# Fitting a minibinder to a Vibrio RelE/ParE family toxin

A phenylalanine on an exposed strand does double duty in this binding site, offering its backbone for hydrogen bonds and its ring for nonpolar packing. It belongs to the target, a type II toxin-antitoxin system RelE/ParE family toxin from the Vibrio harveyi group.

Target sequence: MENQKYQLAFDEAFVKDLKKLQKQQAKLIINYLKGVAQLNDAKSRGKAMRYSKVGLWRYRVGDYRIICDIQENNMLVLVLAVGHRSSIYI

Starting minibinder, 89 residues: EEEEEEEEEDEDFYEEYFKNVVILKDDAFKYVLKRVKSREELEKFKREVYREIKNLERKIANGEDVAEAKVQLRVARRIYIKLKKKLAQ

Folding the sequences together gives this model.
């Protein structure tokens, strides 16, 4: 077992979306999330969602955005969704 | 007979990278709301989520950060559905 502060969990829908990505990008995303799970405070990175009362947090990994539920009382990082950042208006 | 080399590489990749990760097969969004304890707080949260859904739909319609807005909208809609169900109980 790795030295993790949080248990990391993936929603099955997130896993399906992750498998649609090239393996190099999936590796970067998974390694980032494992790093978040090793932090003393998972909310020390990323940003709260606008409706963050339930602990929903978003993280940036390159051009990707990851949405998680950070459950401090259960020491859980629950990964819910991934999406690609659009650059249409740069 | 034998698996394709690509499929075998995919299995090895995910086996390695999913070590120490729990895969939730049931709807994870039902667990999102456990920390919201009062009906008043649930109703307020539902209104906030609805407002954000409309904001994200506007962004998509206007071509503003469409891919990012779409992922946030998927999550917001699933939360809204769970809020409606919980408030109906």

Every structure here was computed, and each verdict on binding came from a prediction, not a measurement.

The binder began with four helices and a short strand paired with the target's strand around F10. In each round, a script changed the best design so far, called the parent sequence.

## Helix 1 and the flanking contacts

Round 1 tried Y14W in helix 1, which ranked level with the parent sequence and was dropped. The tyrosine had rested on target K19, while the larger tryptophan also reached L18, A26 and I30. Covering more of this surface brought no predicted benefit.

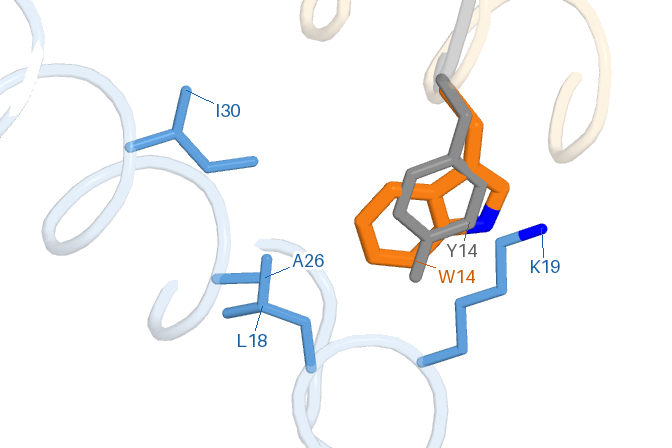
Y14W is shown with target L18, K19, A26 and I30, with the old side chain gray, the new one orange and target residues blue. Dashes in these pictures mark polar contacts in a single prediction; the discussion ignores those that don't recur across predictions.

Round 2 combined F13R in helix 1, K25L in a loop and R78I in helix 4, and scored far below the parent sequence. F13 had lain against target K23, A26 and K27, K25 had grazed E12, and R78 had formed a salt bridge with D11. The variant could not be placed reliably and was discarded. Putting arginine among lysines or removing the salt bridge may have hurt, but no single change could be blamed.

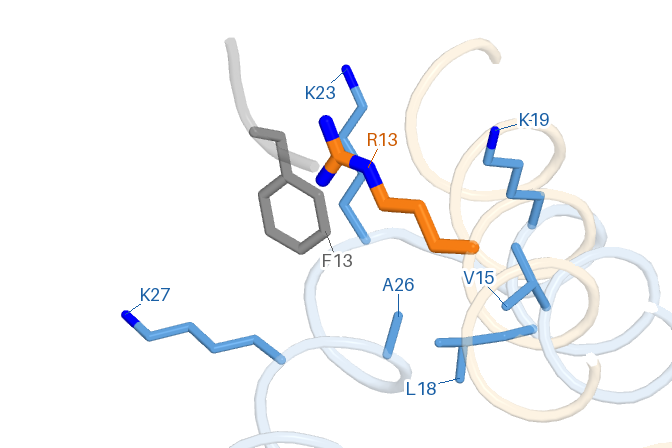
F13R is overlaid on the earlier design's pose, near target K23, A26 and K27.

## Helices 3 and 4, and the strand's approach

F45V, in helix 3, made no real difference in round 3 and was not kept. The ring had contacted target Y51 and V54, whereas valine only brushed V54, and binder R35 also lost its packing there. The ring seemed dispensable in this design.

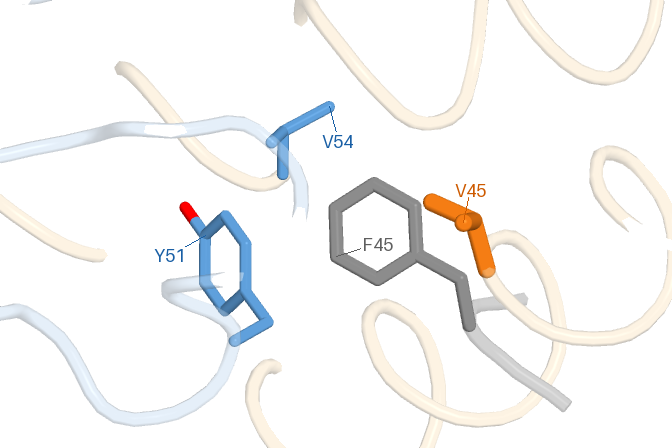
F45V is shown beside target Y51 and V54.

Round 4 brought E68Q to helix 4 and ranked about the same, so glutamate stayed. Neutral glutamine gave up salt bridges with target R58 and R65 but still lay against both. New contacts elsewhere, from binder Y31 to target Q71 and binder V75 to target L80, may have compensated.

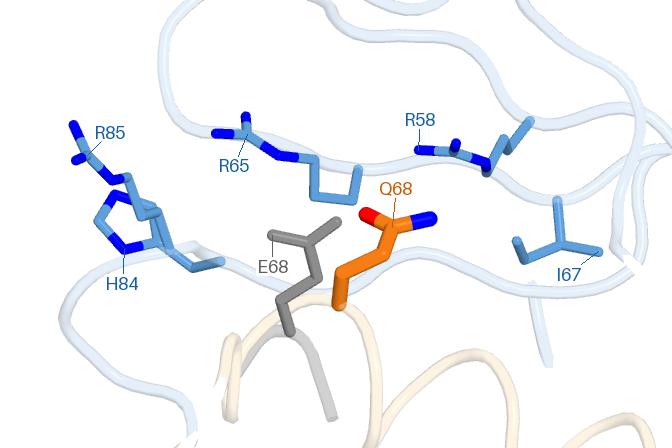
E68Q appears with target R58, R65 and I67.

In round 5, V21Y, in the loop before the strand, ranked worse and was rejected. Valine had touched target L8, A9 and F10, and tyrosine traded A9 for K34. Binder V22 lost its backbone hydrogen bond with target L8, as did binder Y17 with target K34. The bulky ring probably disturbed the strand pairing.

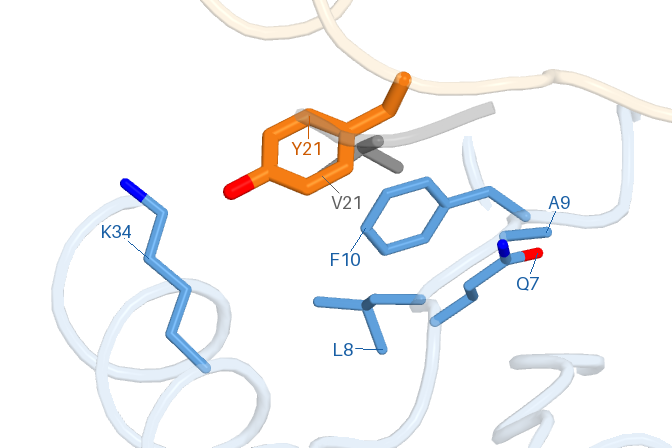
V21Y is drawn with target L8, A9, F10 and K34.

Round 6, K44R in helix 3, ended in a tie, and lysine remained. It had sat near the similarly charged target K53, while arginine found no lasting partner. Neither that separation nor a new salt bridge between binder K25 and target E12 lifted the ranking.

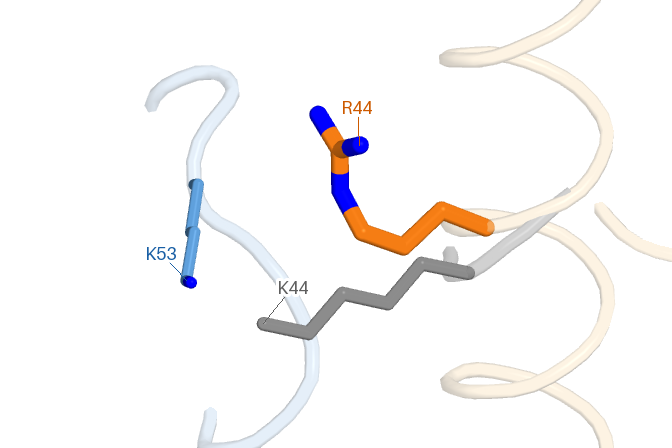
K44R is shown near target K53.

With V71L in helix 4, round 7 scored above the parent sequence and replaced it. Leucine kept valine's contacts with target I67, A81, V82 and G83 and added R65, while binder Y31 gained a backbone hydrogen bond to target Q71. The longer side chain likely filled this largely nonpolar patch better.

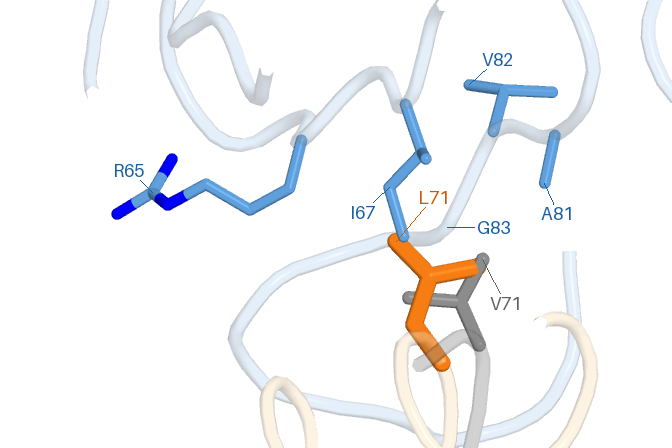
V71L sits among target R65, I67, A81, V82 and G83.

Round 8 tested R74H in the same helix, which scored alongside the new parent sequence and was set aside. Histidine lost the salt bridge to target D17 and made no stable contact of its own. That charge pair appeared nonessential, though binder A28 gained a possibly offsetting backbone hydrogen bond to target D11.

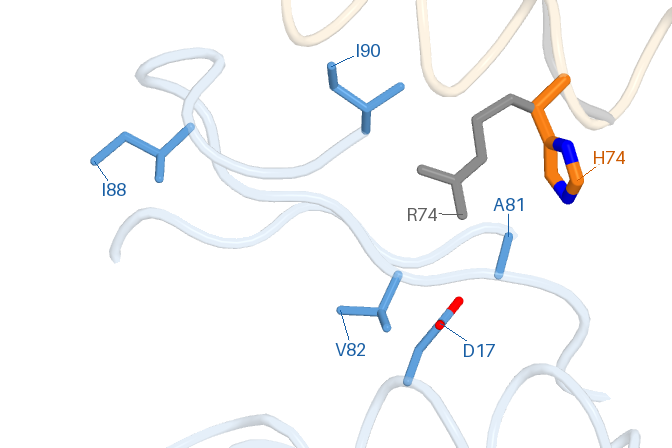
R74H is shown with target D17, V82 and I88.

## The paired strand and the face around target Y51

Round 9 placed L24I in the strand; it ranked better and was carried forward. Both residues touched target A9 and made backbone hydrogen bonds with F10 and E12, but isoleucine leaned on F10 instead of L78. Binder K25 also settled against target E12, and binder A28 gained a hydrogen bond to D11. Isoleucine branches next to the backbone, a shape that favors strands and may have steadied this one.

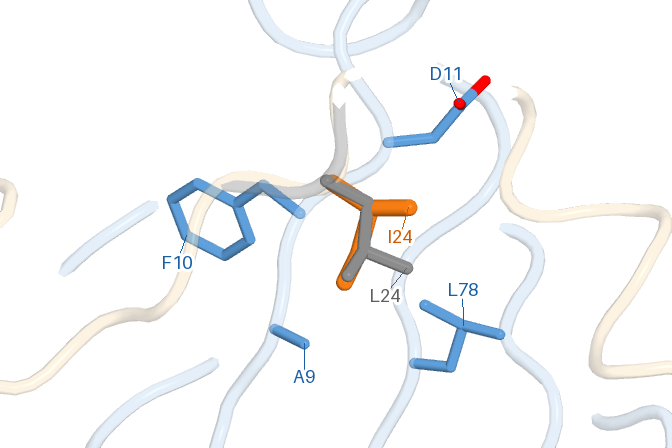
L24I appears beside target A9, F10, D11 and L78.

N55F in helix 3 left the ranking essentially unmoved in round 10 and was not adopted. Like asparagine, phenylalanine only skimmed target R50, so the ring apparently had little to bury itself against.

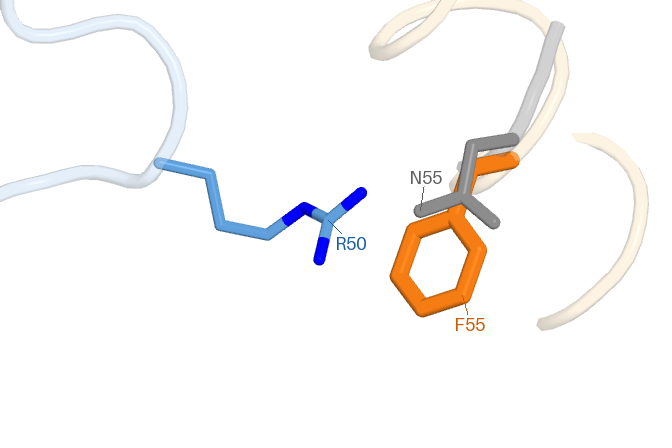
N55F is drawn near target R50.

Round 11 joined N20G in the loop, V22I in the strand and E48F in helix 3, and the trio ranked better, becoming the parent sequence. Glycine kept the backbone hydrogen bond to target Q7. Isoleucine preserved the packing with Q7 and A9 and the pairing with L8 and F10. Phenylalanine settled on target Y51, which glutamate had hardly reached. That aromatic contact was a plausible contributor, but none of the three was tested alone.

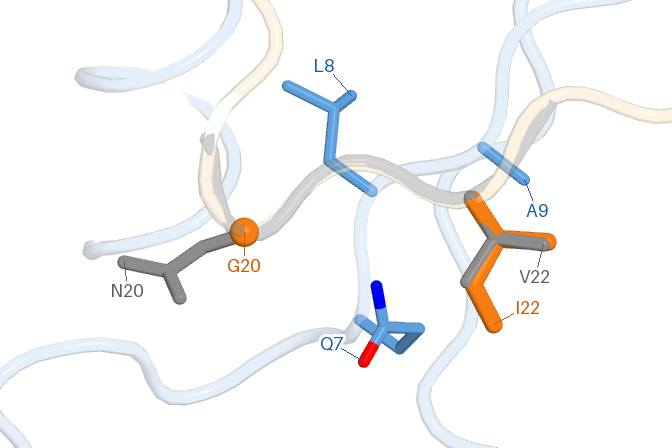
V22I and N20G are shown with target Q7, L8 and A9.

In round 12, Q72E in helix 4 scored on a par with the parent sequence, which stood. Glutamate stayed against target M49, lost I67 and formed a salt bridge with R58. The lost packing and the cost of drawing a charge out of water may have cancelled any gain.

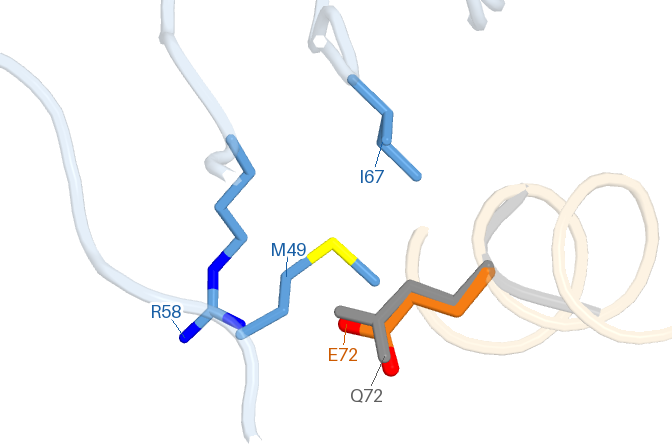
Q72E appears with target M49, R58 and I67.

## The loop after the strand and the helices on the target's sheet

Round 13 introduced D26N in the loop after the strand; it ranked far worse and was discarded. Neither residue held a steady contact with the target, and binder F48 and E52 even gained contacts with target R50, so the contacts did not explain the fall. Aspartate may have stabilized the binder's own turn into helix 2.

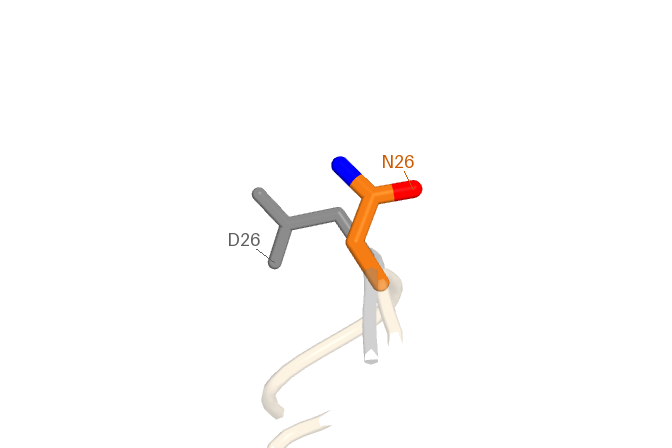
D26N is shown with no target residue close enough to draw.

L71I, in round 14, scored below the parent sequence, so helix 4 kept its leucine. Both isomers touched target R65, I67, A81, V82 and G83, leaving no lost contact to blame. Since leucine had also outranked valine, branching next to the backbone may have suited this helical position less well.

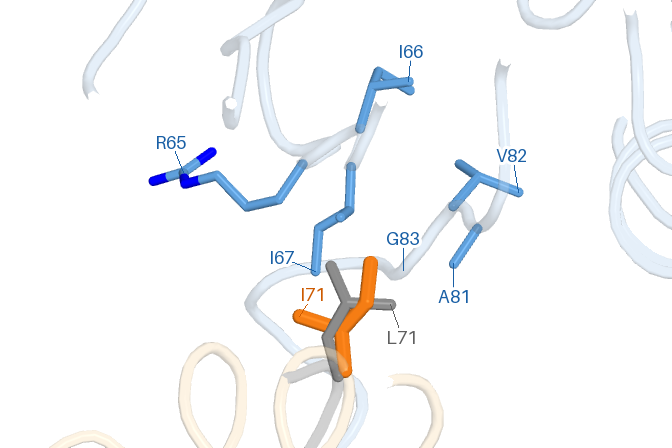
L71I sits among target R65, I67, A81, V82 and G83.

Round 15 tried F45Y in helix 3, which ranked worse and was dropped. Phenylalanine had contacted target Y51, K53 and V54. Tyrosine kept only V54, and binder V32 lost its hold on that residue. Valine had given up Y51 without penalty in an earlier parent sequence, so the trouble may have been accommodating the added hydroxyl.

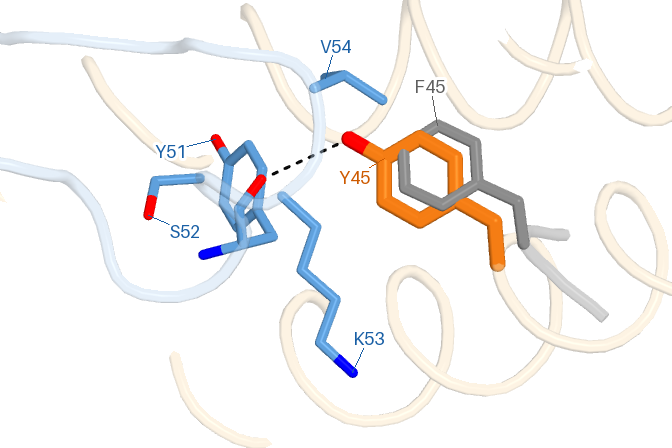
F45Y is drawn with target Y51, S52, K53 and V54.

With A28L in helix 2, round 16 scored far below the parent sequence, and alanine stayed. It had nestled against target D11 and L78, with a backbone hydrogen bond to D11. Leucine only grazed D11, L78 and L80, while binder F29 and V32 both lost contact with target L80. The larger side chain probably wedged the helix away from the sheet.

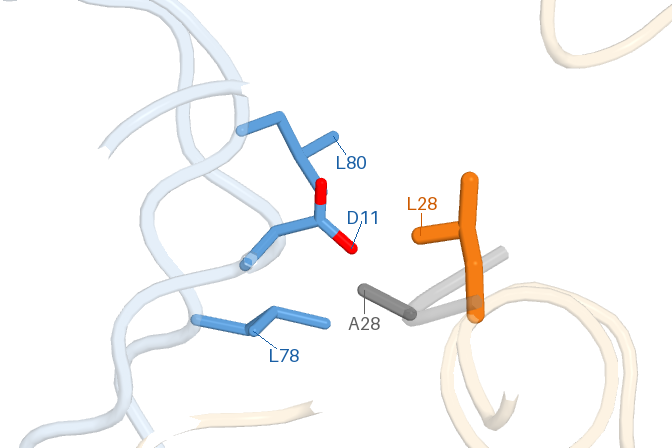
A28L is shown beside target D11, L78 and L80.

## The whole interface

The best design came from round 11. It carried N20G, V22I, L24I, E48F and V71L, and ranked far better than the start, with a confidently predicted interface.

Final sequence: EEEEEEEEEDEDFYEEYFKGVIIIKDDAFKYVLKRVKSREELEKFKRFVYREIKNLERKIANGEDVAEAKLQLRVARRIYIKLKKKLAQ

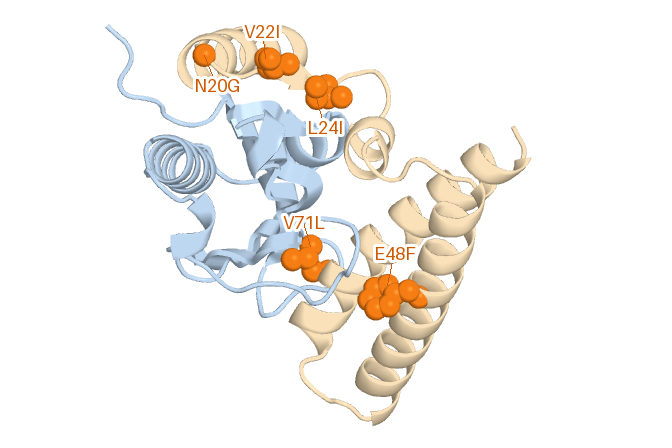
The final complex shows the target in pale blue and the binder in pale orange, with side chains that differ from the start as orange spheres.

The predictions favored a binder strand paired with target L8, F10 and E12, with compact valine at binder position 21 and isoleucine at 24. Against the target's sheet, they favored leucine at 71 near target I67 and small alanine at 28 near target L78. Binder G20, I22 and F48 helped as a group, with F48 lying on target Y51.

Aspartate was worth keeping at binder position 26, despite its lack of a steady target contact. Single charge changes at 68, 72 and 74, and bigger side chains at 14 and 55, offered little. The predictions disfavored extra bulk at 21 and 28, tyrosine at 45, valine or isoleucine at 71, and the combination of F13R, K25L and R78I.